The target was an OmpR/PhoB-type domain-containing protein from Erysipelotrichaceae.

Target sequence: MNQNLENAIVLQDGLFYDPDLEEIVFNEKKLPLTFSQQKVVRTLLDQKGAVVNRKALMQELWQTDTYISEGSLTTCVSRLRSRLKNLGMPDPIRTKKGIGYYIP

Starting nanobody (VHH), numbered sequentially along the chain: QVQLQESGGGLVQPGGSLRLSCAASGDISNYLQMGWYRQSPGKQRELVATILGSGGTYHVYSVKGRFTISRENAKNAWYLQMNSLKPEDTGVYYCHAARSLSRRSWGQGTQVTVSS

All structures and outcomes described here were computed, and none was tested experimentally.

Candidate 1 changed T to V at position 50 (CDR2) and A to I at position 98 (CDR3) of the starting nanobody, leaving the modelled interaction about the same. V50 lay against target V10 as the threonine had, and the larger I98 only grazed target N7, A8 and I9. Binder R104 gained a salt bridge to target D20 but lost its hydrogen bond to the target N7 backbone. The starting design remained the parent.

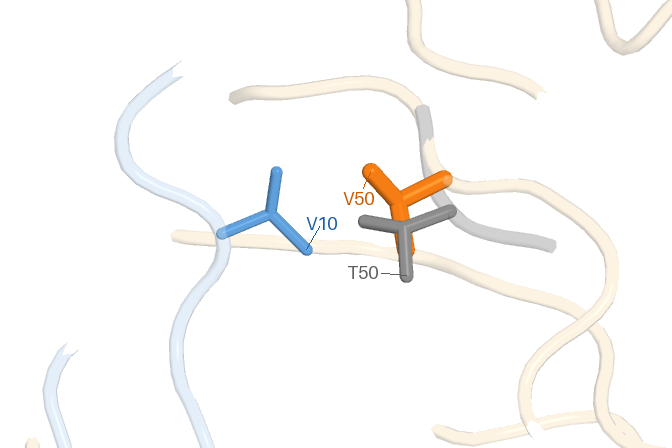
T to V at position 50 near target V10, with the old side chain gray, the new one orange and target residues blue. These views use one predicted model apiece and draw its polar contacts as dashes; the discussion ignores those that don't recur across predictions.

Candidate 2 combined L to E at position 32 (CDR1) with S to R at position 100 (CDR3), and the modelled interaction became much weaker. In the parent, L32 rested on target K48 and S100 skimmed target D46. Although both new charges looked complementary to those neighbours, the candidate had no reliable pose and was dropped.

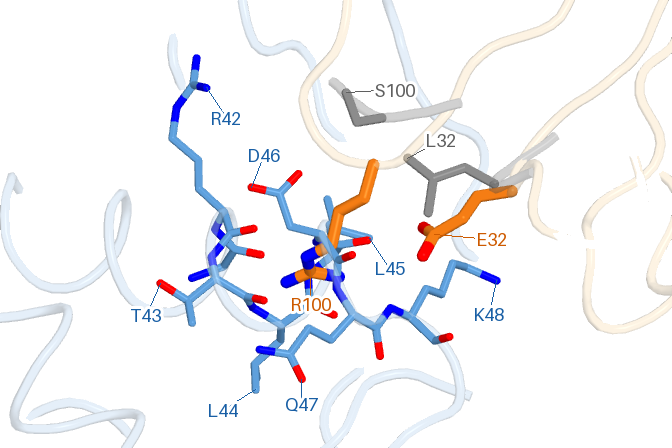
L to E at position 32 and S to R at position 100, overlaid on the parent's pose near target D46 and K48.

With L to V at position 52 (CDR2) and S to Q at position 100, candidate 3 showed essentially no shift in the modelled interaction. The shorter V52 only brushed target V10, where leucine had packed, and Q100 stayed as marginal to target D46 as serine had been. Neither change was kept.

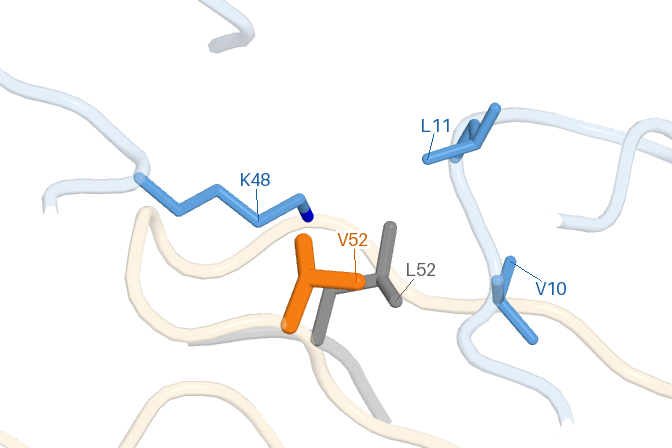
L to V at position 52 beside target V10, L11 and K48.

Candidate 4 carried L to I at position 101 and R to Y at position 104, both in CDR3. The modelled interaction weakened sharply. Binder L101 had nestled among target I9, Y17, R42 and L45, while R104 had hydrogen-bonded to the target N7 backbone. Either contact may have been disturbed, but no dependable pose showed which. The parent was retained.

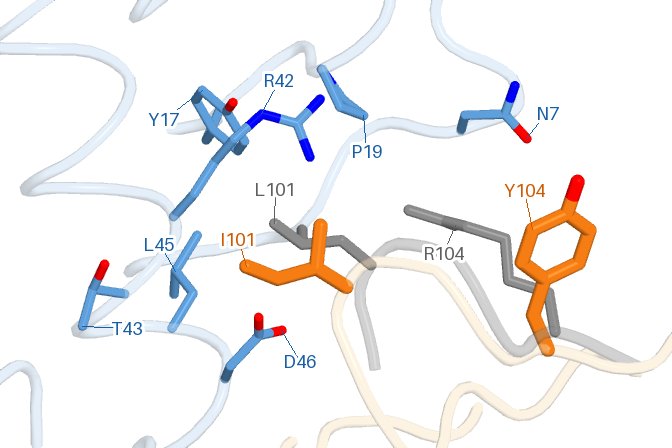
L to I at position 101 and R to Y at position 104, overlaid on the parent's pose near target N7, Y17, R42 and L45.

In candidate 5, Q to N at position 33 (CDR1), Y to T at position 58 (CDR2) and R to G at position 104 made the modelled interaction far weaker. Binder Q33 had hydrogen-bonded to the backbone of target A8 and V10, and Y58 had covered target V10, D13, G14 and F16. Every replacement was smaller and may have fallen short of its partners. The pose was uncertain, and the changes were discarded.

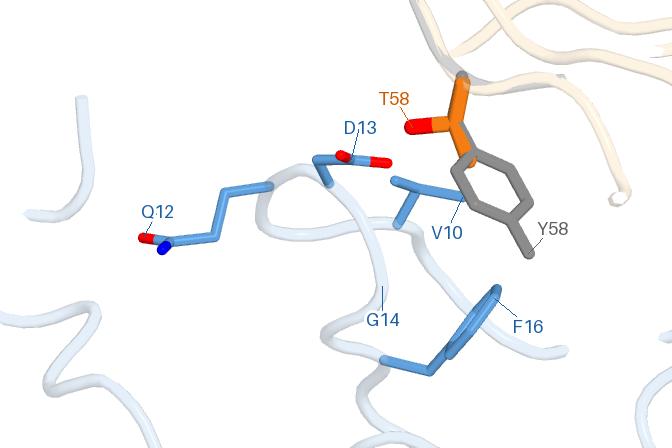
Y to T at position 58, overlaid on the parent's pose near target V10, D13, G14 and F16.

Candidate 6 introduced L to W at position 32 and A to W at position 98, with little net effect on the modelled interaction. W32 reached beyond target K48 to L45 and D46, and W98 lay on target I9 and P19. However, binder L101 lost touch with target I9 and Y17, and binder Q33 lost its bond to the target A8 backbone. The added bulk seemed to trade old contacts for new ones and was not kept.

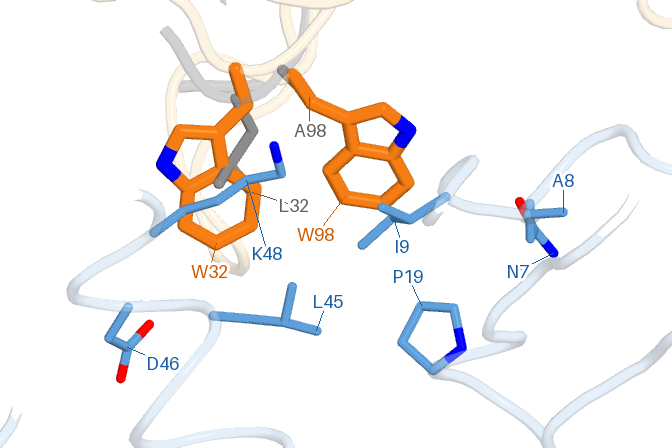
L to W at position 32 and A to W at position 98 among target I9, P19, L45, D46 and K48.

L to R at position 32 and L to V at position 101 gave candidate 7 a weaker modelled interaction. Arginine put a positive charge where leucine had met target K48, and valine offered less reach toward target I9, R42 and L45. Both explanations were tentative, as the pose was unreliable. The parent stood.

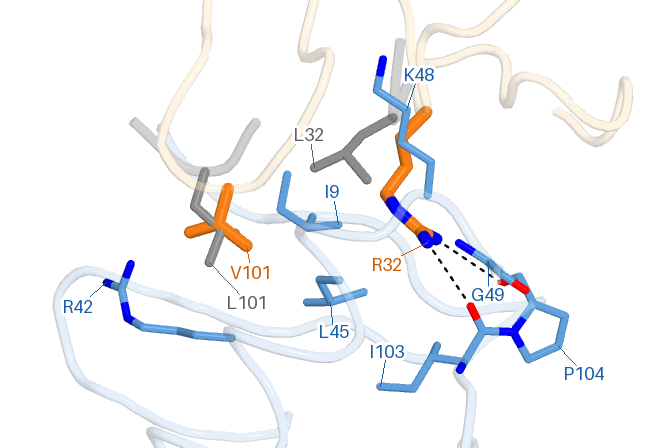
L to R at position 32 and L to V at position 101 near target I9, R42, L45 and K48.

Candidate 8 paired S to Y at position 54 (CDR2) with Y to I at position 58, and the modelled interaction was much weaker. A large ring replaced a serine at the edge of target K48, while the ring covering target V10 and F16 was removed. With no trustworthy pose, crowding could not be distinguished from lost packing. Both changes were set aside.

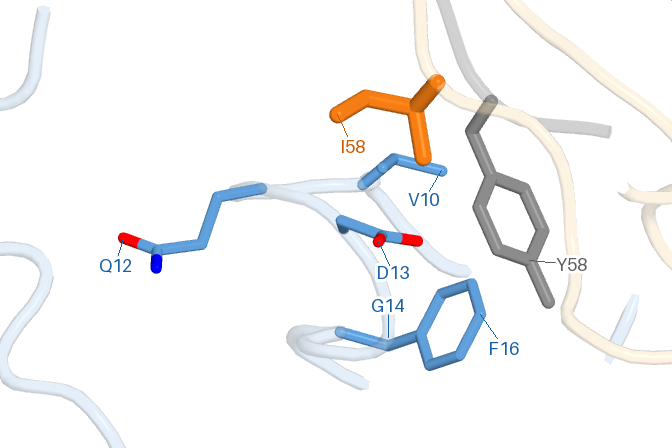
Y to I at position 58 near target V10, Q12, D13, G14 and F16.

For candidate 9, L to A at position 32 and L to E at position 101 greatly weakened the modelled interaction. Alanine removed most of the side chain that had met target K48, and glutamate brought charge next to the nonpolar target I9 and L45, plausibly at a cost. No clear pose emerged, and the parent was kept.

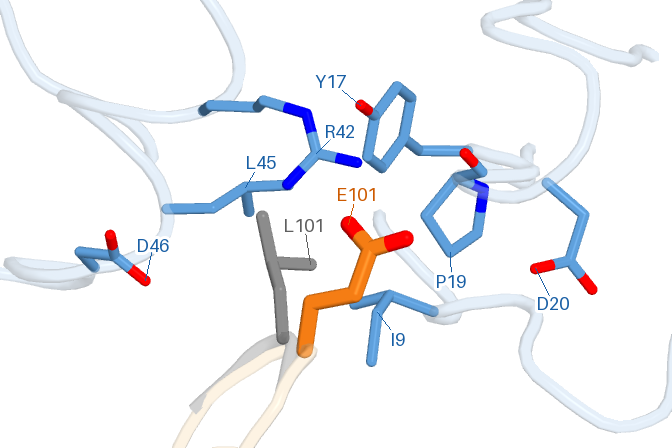
L to E at position 101, overlaid on the parent's pose near target I9, Y17, R42 and L45.

Candidate 10, with T to L at position 50 and Y to W at position 58, also had a far weaker modelled interaction. Both original residues had pressed on target V10, so enlarging them together may have crowded that strand, though the pose was too uncertain to tell. Neither change went forward.

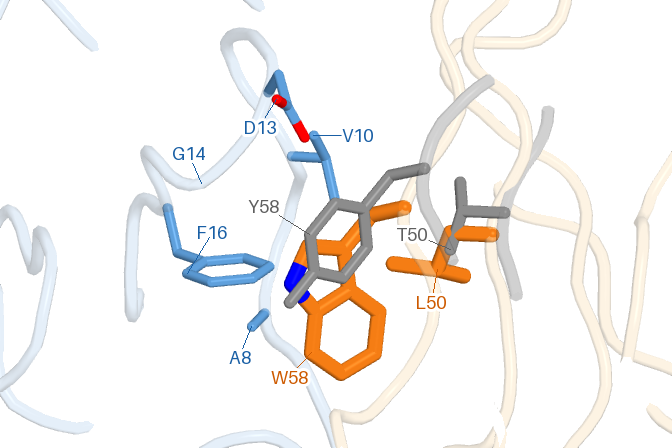
T to L at position 50 and Y to W at position 58 near target V10, D13 and F16.

Candidate 11 changed M to V at position 34 (CDR1) and R to H at position 104. The modelled interaction became stronger. Position 34 had no persistent target contact before or after, and H104 kept arginine's packing and backbone hydrogen bond at target N7. Elsewhere, the backbone of binder N30 bonded to target K48, binder L32 reached target I9 and binder Q33 packed against target V10, while framework Y37 left target E6. This suggested a small repositioning that could not be assigned to either change. The candidate became the parent.

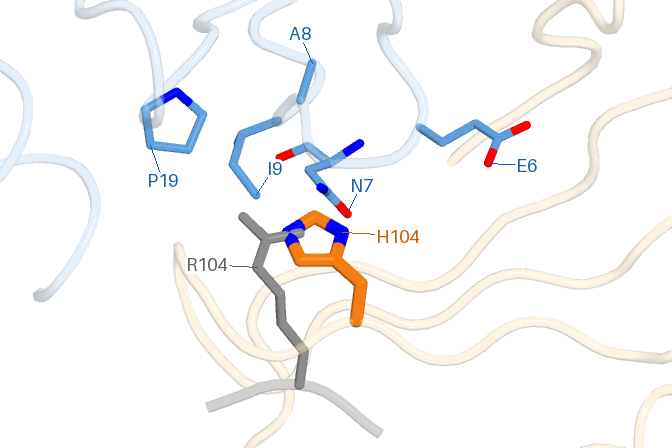
R to H at position 104 beside target E6, N7, A8 and I9.

In candidate 12, L to Y at position 32 and Y to I at position 58 strengthened the modelled interaction. Y32 left target I9 but stayed on K48 and added a hydrogen bond to D46. In this parent, Y58 lay on target Q12 and D13, and isoleucine preserved those contacts, while framework V60 and Y61 newly engaged target D13. The same change at position 58 had appeared in the much weaker candidate 8, so its accompanying change or the different parent presumably mattered. Both changes were carried forward.

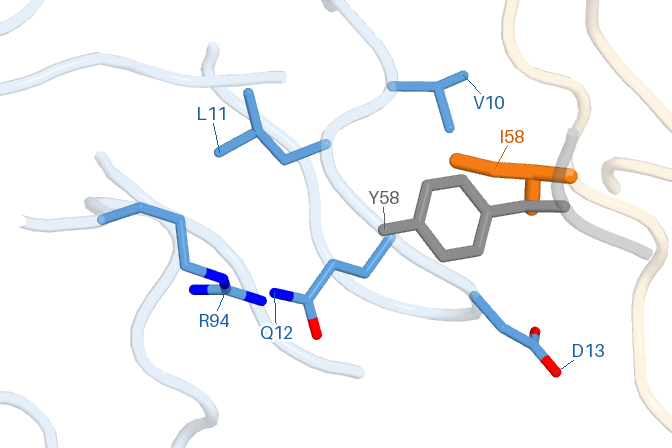
Y to I at position 58 beside target V10, Q12 and D13.

Candidate 13 made the changes Y to L at position 32, I to L at position 58 and A to V at position 98, and the modelled interaction grew stronger again. V98 sat against target I9, which alanine had hardly reached, so a modest nonpolar extension may have suited that spot. However, L32 gave up target D46, L58 lost target D13 and binder Q33 left target I9, so the contacts did not fully explain the gain. This became the parent.

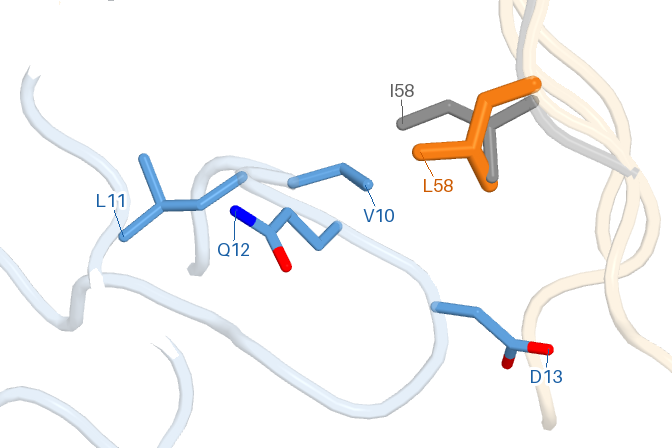
I to L at position 58 beside target V10, Q12 and D13.

R to L at position 99 and S to R at position 102, both in CDR3, gave candidate 14 a stronger modelled interaction. Position 99 made no lasting target contact in either form. Serine 102 had made none either, but R102 lay along target P19, hydrogen-bonded to its backbone and formed a salt bridge with target E22. Arginine's length and charge offered a plausible explanation, although the changes were not tested separately. Binder L58 also regained target D13, and binder L101 reached target D46. The candidate was adopted as the parent.

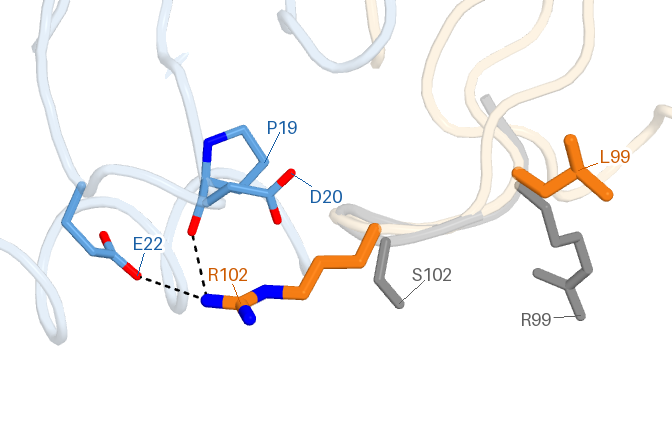
R to L at position 99 and S to R at position 102, with target P19, D20 and E22.

Candidate 15 combined N to E at position 30 (CDR1) with R to L at position 102, and the modelled interaction held roughly steady. E30 kept the backbone hydrogen bond to target K48 and added a salt bridge to it. L102 rested on target P19 and D20 but lacked arginine's hydrogen bond and its bridge to target E22. The gain and loss may have cancelled, and the parent was retained.

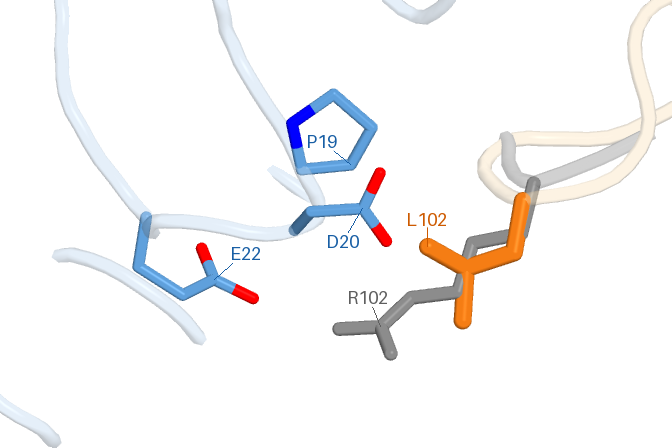
R to L at position 102 beside target P19, D20 and E22.

Candidate 16 carried Y to Q at position 31 (CDR1), Q to D at position 33 and L to K at position 58. The modelled interaction was far weaker, with no credible pose. Binder Y31 had only grazed target K48, and L58 had lain on target Q12 and D13. Q33 had hydrogen-bonded to the target V10 backbone, a role that the shorter aspartate, lacking a side-chain donor, might not fill. All were discarded.

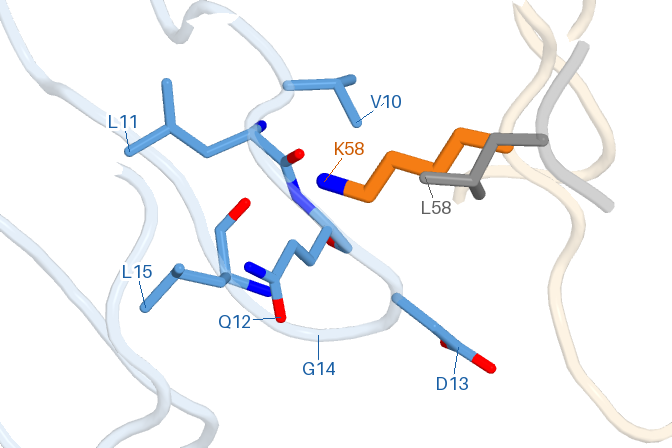
L to K at position 58, overlaid on the parent's pose near target Q12 and D13.

With S to T at position 54 and L to Y at position 101, candidate 17 had a much weaker modelled interaction. T54 still touched target P104 but lost serine's backbone-to-backbone hydrogen bond with target K48. Y101 hydrogen-bonded to target Y17 and E22 and kept R42 and L45, yet left I9 and D46. The new polar bonds apparently did not make up for these losses, and the parent stayed.

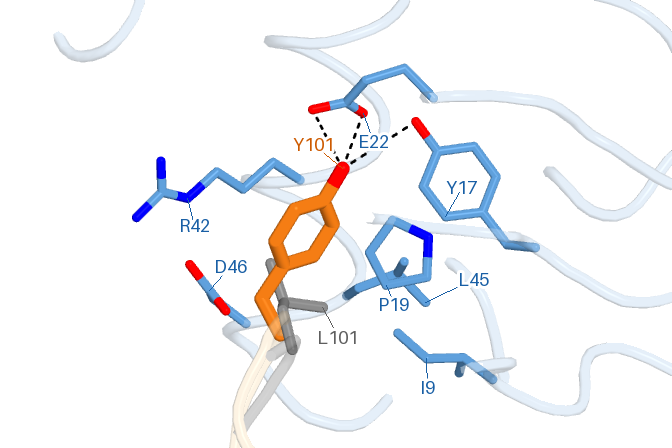
L to Y at position 101 among target I9, Y17, E22, R42, L45 and D46.

In candidate 18, T to E at position 50 and H to D at position 104 weakened the modelled interaction markedly. One acid replaced a residue resting on the nonpolar target V10, and the other replaced the histidine bonded to the backbone of target E6 and N7. Burial of charge or repulsion from target E6 may have contributed, but no firm pose was obtained. Neither change was kept.

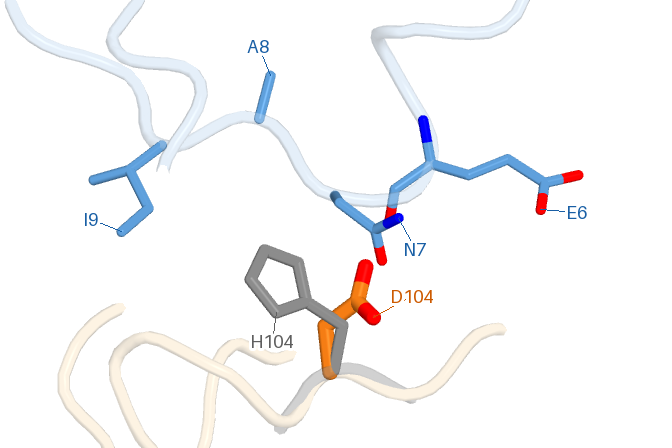
H to D at position 104, overlaid on the parent's pose near target E6, N7, A8 and I9.

Candidate 19 changed V to Y at position 98 and R to D at position 102, making the modelled interaction much weaker and the pose unreliable. Aspartate reversed the charge that had paired with target E22, close to target D20. Tyrosine might have crowded target I9, although an earlier parent had accommodated tryptophan at position 98 in candidate 6. The changes were dropped.

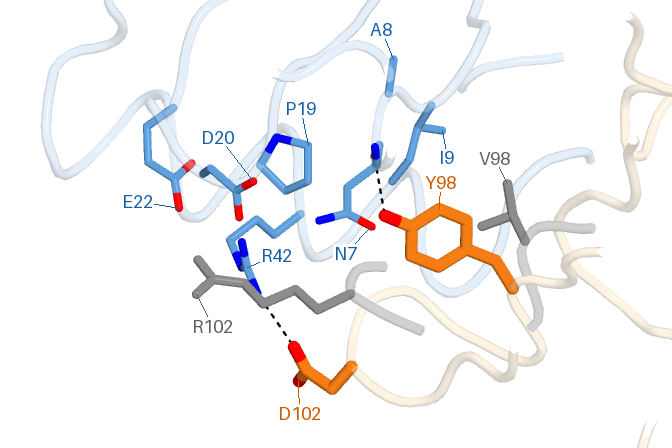
V to Y at position 98 and R to D at position 102 near target I9, P19, D20 and E22.

Candidate 14 was the best design overall, with a confidently predicted interface and a modelled interaction far stronger than at the start. It differed from the starting nanobody by V34, L58, V98, L99, R102 and H104.

Final sequence: QVQLQESGGGLVQPGGSLRLSCAASGDISNYLQVGWYRQSPGKQRELVATILGSGGTLHVYSVKGRFTISRENAKNAWYLQMNSLKPEDTGVYYCHAVLSLRRHSWGQGTQVTVSS

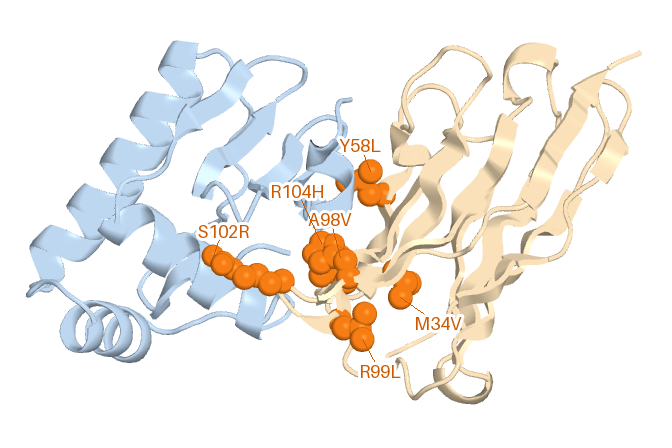
The final complex, with the target pale blue, the binder pale orange and side chains that differ from the start as orange spheres.

Because changes always came in groups, preferences at single positions remained inferences. The predictions favored a binder that covered the strand bearing target I9 and V10 with modestly sized, uncharged side chains: T50, L52, V98 and framework L47, with Q33 bonding to the target backbone. They favored leucine at binder position 101, against target I9, R42, L45 and D46, since every candidate that replaced it was predicted to bind more weakly. Target K48 was held by backbone hydrogen bonds from binder N30 and S54 and by packing from position 32, where leucine, tyrosine and tryptophan were all accommodated.

Around this core, the predictions favored an aliphatic residue at binder position 58 over target Q12 and D13 in the later designs, supported by framework V60 and Y61. They also favored arginine at binder position 102 toward target P19 and E22, and histidine at position 104, which joined framework W106 in bonding to the target backbone around E6 and N7. They argued against acidic residues at binder positions 33, 50, 101, 102 and 104, charged or very small residues at position 32, and enlargement of S54.